# Single-residue variants of a nanobody against a DUF1330 domain-containing protein

Target, a DUF1330 domain-containing protein from Gammaproteobacteria: MTVFYVVNYDVADAELYAQYNPGLNHVTANTVAKHGGKILVATNESQTLSGRCLQMKVIIQFPSREAALAWDNDIEYRDAKLIRMAATTNIDCYIVDKLVVPS

Starting nanobody, numbered sequentially along the chain: QVQLQESGGGLVQPGGSLRLSCAASGFTFRDYWMYWVRQAPEKGLEWVSTIEAGRGDTYYKDSVKGRFTVSRDNAKNTLYLQMNSLKPEDAAQYYCARKAYEGKKDNYRGQGTQVTVSS

This is the structural model for those sequences.
């Protein structure tokens, strides 16, 4: 069942973050695609309506929860993920199911 | 005040070893993920290694895996980087850093310690 991998965060070290984005964007894109994913949202431009205003918003669609977890744990992605995590703070990260419309 | 003070850099021949230390103060050291980054002249900042809070897992950039070991002594509030089999490409200013936690504070880095590798 289709899922969305959601990660939102603030950038806490812009110089280190540049190594991840844009520096390793190709690694992120290639590993997401390897697991059948599609990056639907990746932006630092959003309108906050209420609640905590995080700088970066990312949504990645995957064909299954297993595919999303396999990407999240992919050794080819791991260094990029560790750099992102080191350079960022206030990280919200979760997987949600796509709404299934009853028939 | 959060303070990070690196030490242990120096001049070493290729194949040699150095142990870097980072004395931390002003925060509950054991609760924070810590990491090492480095910067060579005219190059960008490069991630080297991460260690999780507590006695958590360690992670390394591929080019240093097997040669470098990150560790922490939570009783002494000290982060370490053991660097073995040093290569000319490891020459850089090495920085100890604390990952920012909840509350929008920036990451903290020390002033660094210089590692020079020359034949």
């Amino acid at each position: 069942m289709t899922v969305f991998y959601v990660v939102n965060y603030d950038v806490a070290d812009a110089e280190l973050y540049a190594q991840y984005n844009p520096g390793l964007n190709h690694v992120t894109a290639n590993t997401v695609a390897k697991h059948g994913g599609k990056i639907l949202v990746a932006t630092n431009e959003s309108q906050t309506l209420s609640g905590r205003c995080l700088q970066m918003k990312v949504i990645i669609q995957f064909p299954s929860r297993e595919a999303a977890l396999a990407w999240d744990n992919d050794i080819e992605y791991r260094d990029a993920k560790l750099i992102r995590m080191a350079a960022t703070t206030n990280i919200d990260c979760y997987i949600v199911d796509k709404l299934v419309v009853p028939s | 005040q959060v303070q990070l003070q690196e030490s242990g850099g120096g001049l070493v021949q290729p194949g040699g070893s150095l142990r870097l230390s980072c004395a931390a103060s002003g925060f509950t050291f054991r609760d924070y993920w810590m990491y090492w980054v480095r910067q060579a002249p005219e190059k960008g900042l490069e991630w080297v290694s991460t260690i999780e809070a507590g006695r958590g897992d360690t992670y390394y950039k591929d080019s240093v895996k097997g040669r470098f070991t990150v560790s922490r002594d939570n009783a002494k509030n000290t982060l370490y980087l053991q660097m073995n089999s040093l290569k000319p490409e490891d020459a850089a200013q090495y920085y100890c850093a604390r990952k920012a936690y909840e509350g929008k504070k920036d990451n903290y880095r020390g002033q660094g310690t210089q590692v020079t590798v020359s034949s």

All structures were modelled rather than measured, so every effect on binding described here is a prediction.

## Step 1: G103P

Proline replaced G103 in the binder's CDR3 loop, where the glycine backbone had hydrogen-bonded to target N90. Predicted affinity fell, and the starting design remained the baseline. The variant could not be placed reliably on the target. Proline restricts the backbone and lacks an amide hydrogen, either of which might have disturbed this part of the loop.

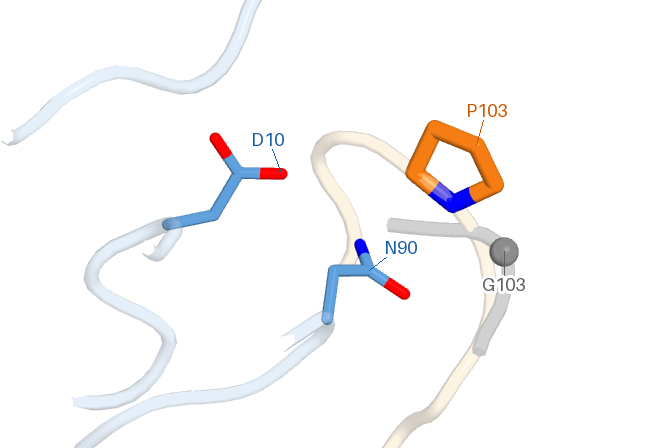
G103P near target D10 and N90, with the old side chain in gray, the new one in orange and target residues in blue. In every panel, a dashed line is a polar contact in that particular model; the discussion ignores those that don't recur across predictions.

## Step 2: K99W

K99 in CDR3, which donated hydrogen bonds to the backbone of target M85 and T88, was swapped for tryptophan. The calculation disfavored the swap, and it was dropped. No dependable binding orientation emerged, possibly because a rigid indole could not fit the space occupied by the slender lysine.

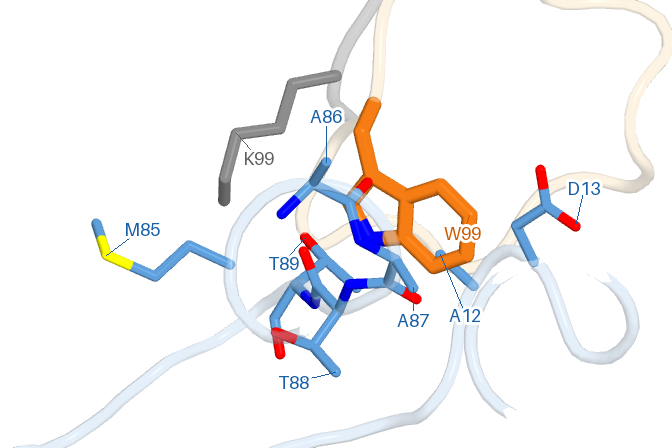
K99W laid onto the earlier design's pose, with target A12, D13 and M85 through T89.

## Step 3: Y101D

Aspartate took the place of Y101, a CDR3 residue whose backbone hydrogen-bonded to target T89. The variant was a better predicted binder and became the baseline. D101 only grazed target T89 and N90, so its contacts did not explain the gain, although the aromatic ring was apparently dispensable.

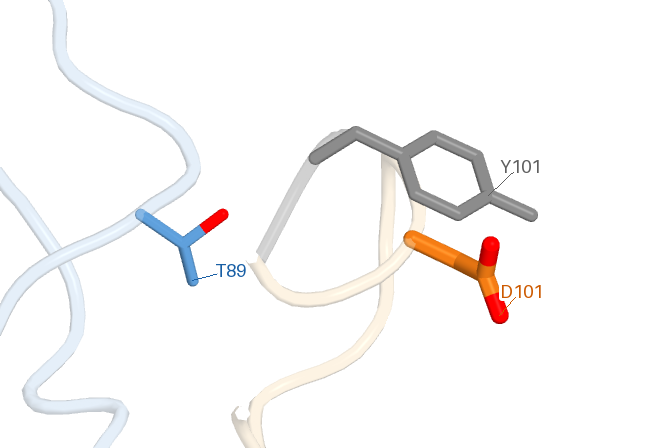
Y101D beside target T89.

## Step 4: K104N

In the new baseline, the backbone of CDR3 residue K104 hydrogen-bonded to target N90. Changing it to asparagine brought a predicted loss, and lysine was kept. N104 made only marginal contact with target T89, while binder L45 gained a backbone hydrogen bond to target Q19. That addition may have been too little to offset the missing N90 bond or positive charge.

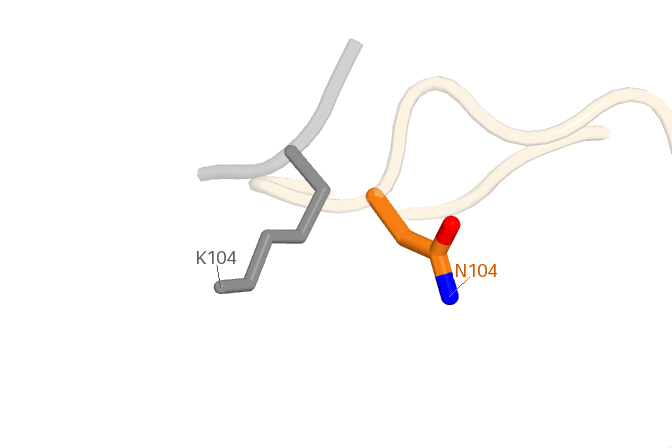
K104N, with no target residue close enough to be drawn.

## Step 5: D106R

D106 in CDR3, lying just within reach of target A12, was swapped for arginine. Predicted affinity rose, and the baseline became Y101D+D106R. The arginine touched A12 just as lightly, so direct contact offered no explanation. Because A12 lies between the target's acidic D10 and D13, reversing the charge may have turned a longer-range repulsion into an attraction.

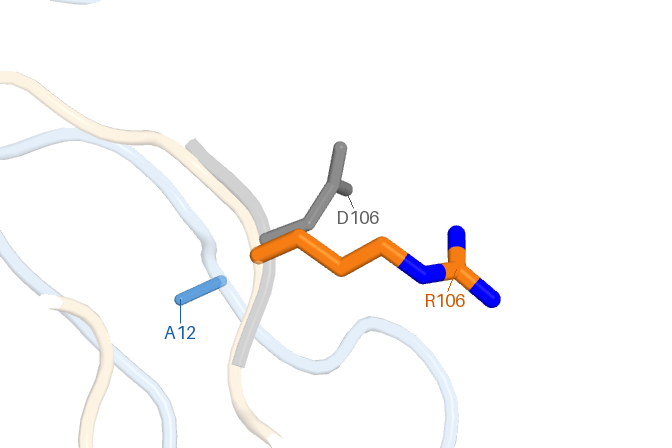
D106R beside target A12.

## Step 6: R106V

The binder's new R106, with its faint contact to target A12, was changed to valine. This gave a poorer predicted binder, and arginine stayed. Valine also brushed A12, which suggested that the difference lay in the lost charge or in the backbone preferences of a branched side chain.

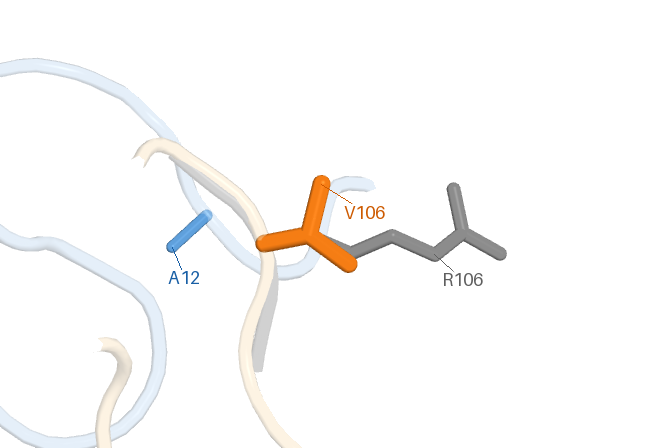
R106V next to target A12.

## Step 7: N107M

Methionine replaced N107 in CDR3. The asparagine had packed against target A12 and D13, shared a backbone-to-backbone hydrogen bond with A12, and bonded through its side chain to the backbone of target A86. Predicted affinity fell sharply, and the swap was discarded.

M107 preserved the A12 and D13 contacts but merely packed against A86. Elsewhere, binder W33 gained packing on target M85 and binder D101 a backbone bond to target T89, while binder K104 lost its bond to target N90. A nonpolar side chain may have left the A86 backbone without a polar partner.

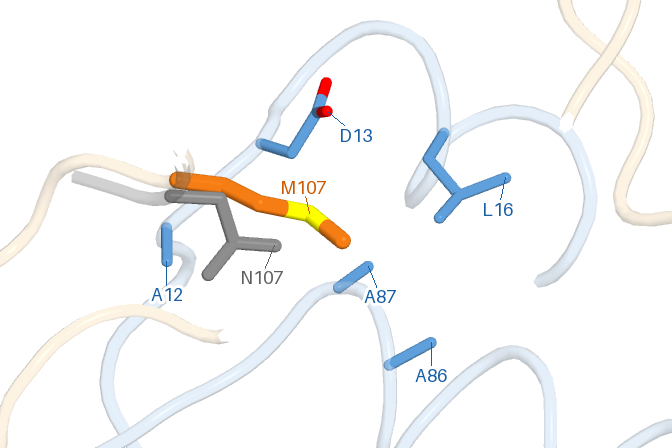
N107M among target A12, D13, L16, A86 and A87.

## Step 8: N107F

The same binder asparagine, bridging target A12 and D13 on one side and A86 on the other, was swapped for phenylalanine. The calculation strongly disfavored it, leaving the baseline unchanged. The model found no convincing placement for the variant. A bulky ring unable to form side-chain hydrogen bonds was probably a poor match for this polar site.

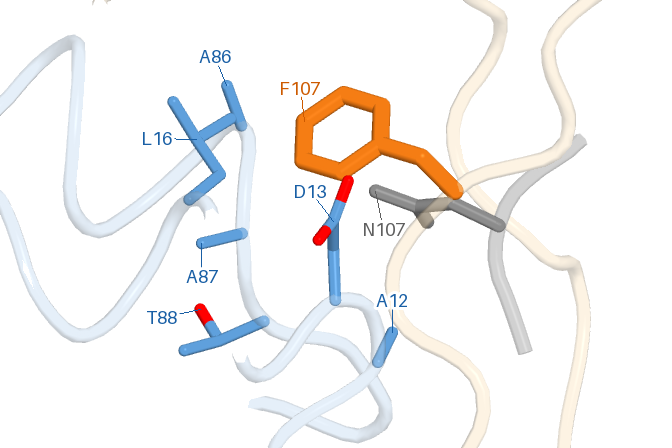
N107F laid onto the earlier design's pose, with target A12, D13, L16 and A86 through T88.

## Step 9: A100N

A100 in CDR3, which rested against target T89, was changed to asparagine. The result was a large predicted loss, and alanine was retained. N100 scarcely reached T89. Binder E46 lost its packing on target Q19 and binder K104 its bond to target N90, although binder W33 gained contact with target M85. The larger, polar side chain may have kept the loop from settling closely against the target.

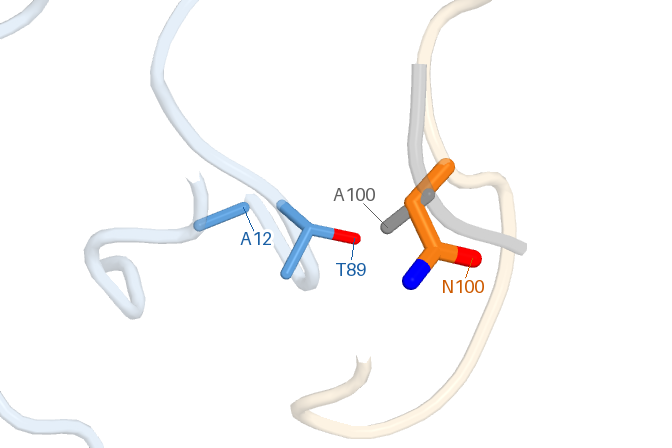
A100N with target A12 and T89.

## Step 10: G103S

Serine was substituted for binder G103, whose backbone hydrogen-bonded to target N90. The variant was a poorer predicted binder and was set aside.

S103 had no consistent contact with the target. Binder E46, K104 and K105 lost interactions with target Q19, N90 and D10, respectively, while binder D62, K99 and D101 gained others with target D79, A86 and T89. Together with the proline result, this suggested that the loop relied on glycine's small size or conformational freedom.

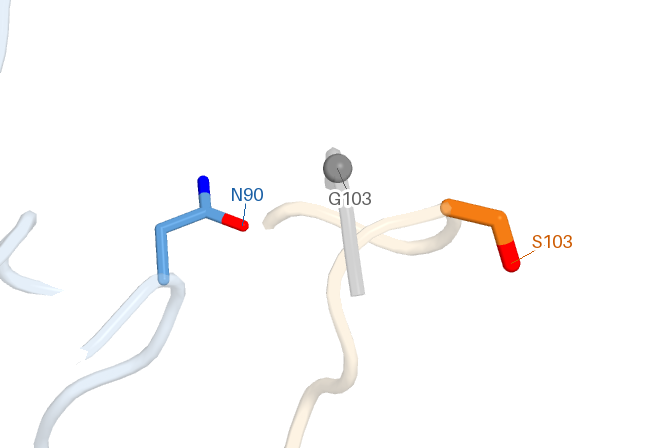
G103S beside target N90.

## Step 11: R106K

Binder R106, at the edge of the interface by target A12, was swapped for lysine. Predicted affinity was essentially unchanged, so arginine remained in the baseline. K106 made the same glancing contact, and binder K99 gained packing against target M85. The similarity of the two basic residues supported the idea that charge mattered more than shape here.

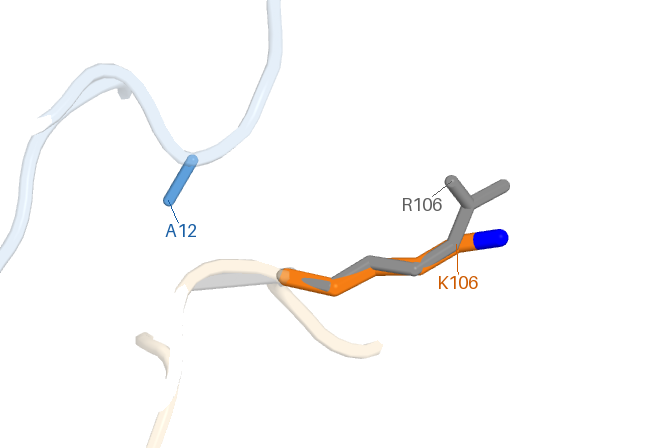
R106K alongside target A12.

## Step 12: K104N

Asparagine again replaced binder K104, now in the Y101D+D106R background, where the lysine backbone still bonded to target N90. The swap was disfavored by the calculation and was not kept.

N104 only skimmed target T89, and binder E102 lost its salt bridge with target R52. New hydrogen bonds from binder Y35, D62 and D101 to target D13, D79 and T89, respectively, apparently did not compensate. Both K104N variants lacked this residue's N90 bond and positive charge, making these the likeliest causes.

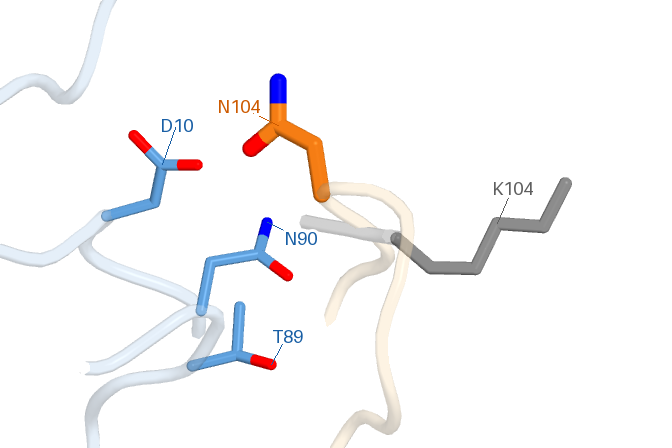
K104N with target D10, T89 and N90.

## Step 13: R106M

Methionine, long but uncharged, replaced binder R106 at its light contact with target A12. Predicted affinity fell, and the baseline stood. The A12 contact remained marginal. Length alone seemed insufficient, since lysine had matched arginine whereas methionine, valine and aspartate all ranked below it.

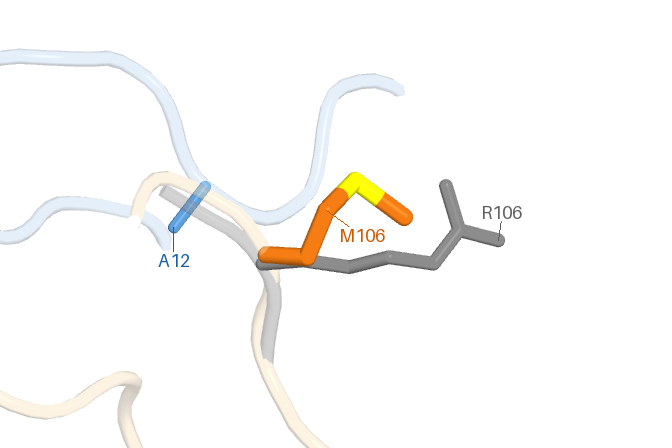
R106M near target A12.

## Step 14: N107D

Binder N107, which lay against target A12 and D13 and hydrogen-bonded to the A86 backbone, was changed to the similarly shaped aspartate. This produced a far poorer predicted binder, which was dropped. Its position on the target was too uncertain to assign contacts. Aspartate cannot normally donate a side-chain hydrogen bond to a backbone carbonyl, and its charge would probably have been repelled by target D13.

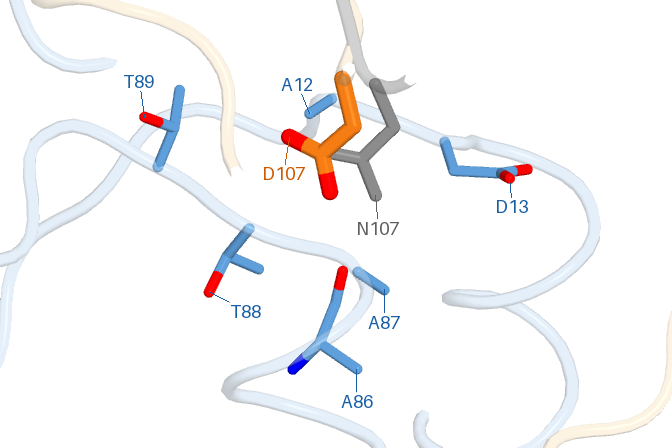
N107D with target A12, D13 and A86 through T89.

## Step 15: N107R

Arginine was placed at binder position 107, where asparagine linked target A12, D13 and A86. The calculation favored this swap, and the baseline became Y101D+D106R+N107R.

R107 packed against D13 but kept none of the asparagine's hydrogen bonds. Binder D101 gained a backbone bond to target T89, and binder K104 lost its bond to target N90. No salt bridge was assigned to R107, so the contacts alone did not explain the gain. General attraction to target D13 and E15 may have outweighed the lost bonds, a compensation unavailable to methionine, phenylalanine or aspartate.

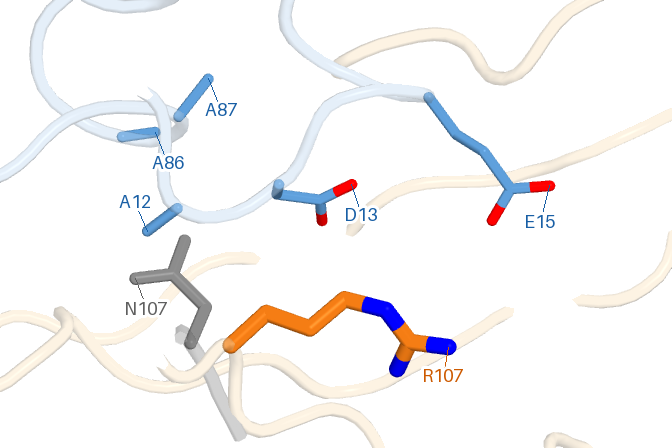
N107R among target A12, D13, E15, A86 and A87.

## Step 16: Y35M

Y35 in the binder's CDR1, which sat against the helical target residue A86, was swapped for methionine. A large predicted loss followed, and tyrosine was kept. M35 still packed against A86, but binder A100 lost its packing on target T89. A flexible chain may have supported the surrounding interface less well than a flat ring.

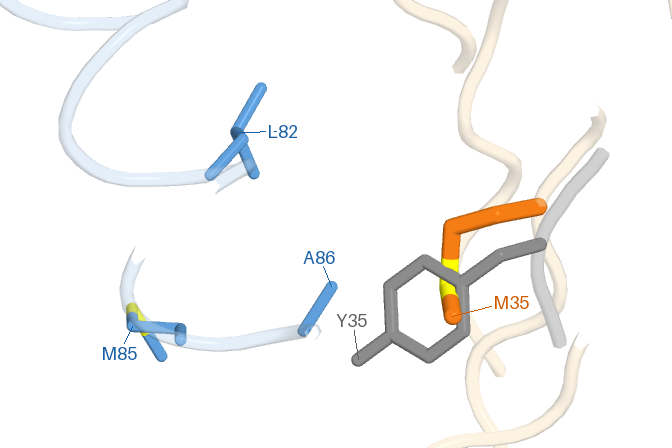
Y35M with target L82, M85 and A86.

## Step 17: K99Q

Glutamine replaced binder K99, the hydrogen-bond donor to the backbone of target M85 and T88. The calculation showed no clear preference, and the baseline retained lysine. Q99 made no persistent target contact, and binder A100 no longer packed against target T89. The contacts did not explain this tolerance, which hinted that the earlier predicted loss with tryptophan owed more to bulk than to missing hydrogen bonds.

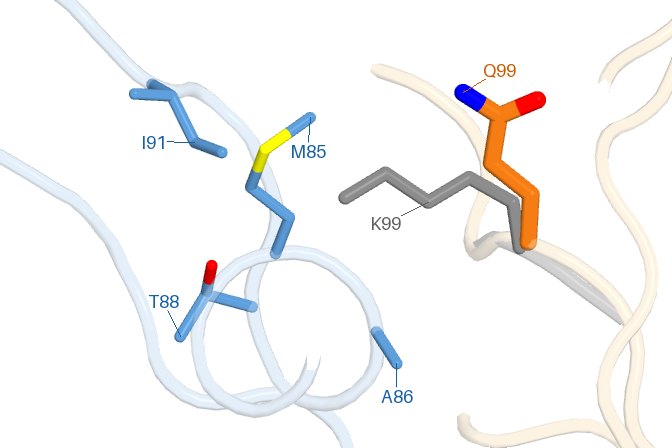
K99Q with target M85, A86, T88 and I91.

## Step 18: Y35L

Binder Y35, in contact with target A86, was changed to leucine. Predicted affinity fell steeply, and the swap was not carried forward.

L35 maintained the A86 contact, but binder framework residues V37 and W47 lost packing on target L16 and L82, respectively. Binder K99 lost its bond to target T88 while gaining packing on target M85, and binder W33 picked up contact with L82. Hydrophobicity alone seemed insufficient, with the branched side chain perhaps shifting how the surfaces met.

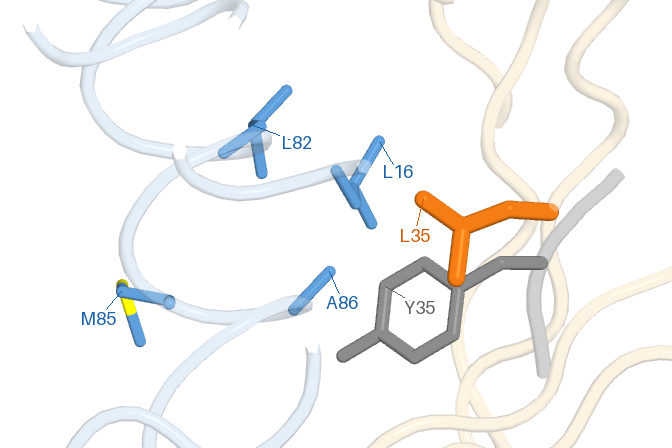
Y35L among target L16, L82, M85 and A86.

## Step 19: Y35F

Phenylalanine replaced binder Y35, removing the hydroxyl from the ring that lay against target A86. The variant was a comparable predicted binder, and tyrosine stayed. F35 packed against A86 with no contact changes elsewhere. Set beside methionine and leucine, this result implied that the aromatic ring mattered and the hydroxyl added little.

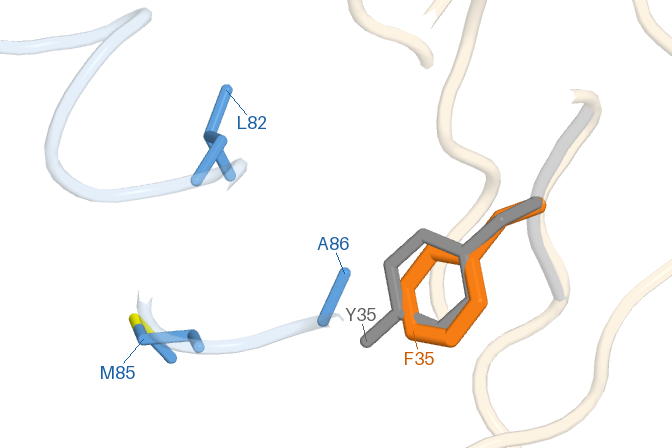
Y35F beside target L82, M85 and A86.

## Y101D+D106R+N107R

The highest-ranked design in the series: QVQLQESGGGLVQPGGSLRLSCAASGFTFRDYWMYWVRQAPEKGLEWVSTIEAGRGDTYYKDSVKGRFTVSRDNAKNTLYLQMNSLKPEDAAQYYCARKADEGKKRRYRGQGTQVTVSS

With these three CDR3 swaps, it was a far better predicted binder than the starting nanobody, although confidence in its modelled interface was moderate.

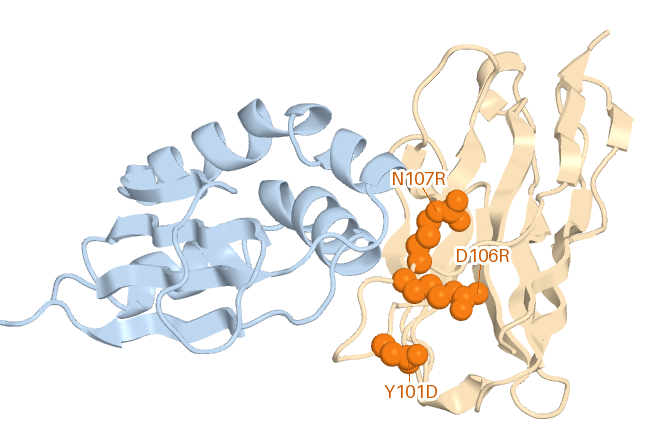
The whole final complex, with the target in pale blue, the binder in pale orange and the side chains of Y101D+D106R+N107R as orange spheres.

## What the predictions favored against this target

In the final model, binder W33, Y35, V37, L45, W47 and Y59 covered a largely hydrophobic helical surface that included target L16, L82, I83, M85 and A86. Of these binder positions, only 35 was varied, and the predictions favored an aromatic ring there, either tyrosine or phenylalanine.

Near the target's acidic D10, D13 and E15, the predictions favored positive charge: arginine or lysine at binder position 106 and arginine at 107. Binder R109, left unvaried, formed salt bridges with D13 and E15. Along target T89 and N90, CDR3 made contact mainly through its backbone, and the preferred binder residues were a small alanine at 100, aspartate over tyrosine at 101, glycine at 103 and lysine at 104. Position 99 accepted lysine or glutamine.

The predictions weighed most heavily against methionine or leucine at binder position 35, asparagine at 100, and the nonpolar or acidic residues tried at 107. They also favored avoiding tryptophan at 99, proline or serine at 103, asparagine at 104, and loss of the positive charge at 106.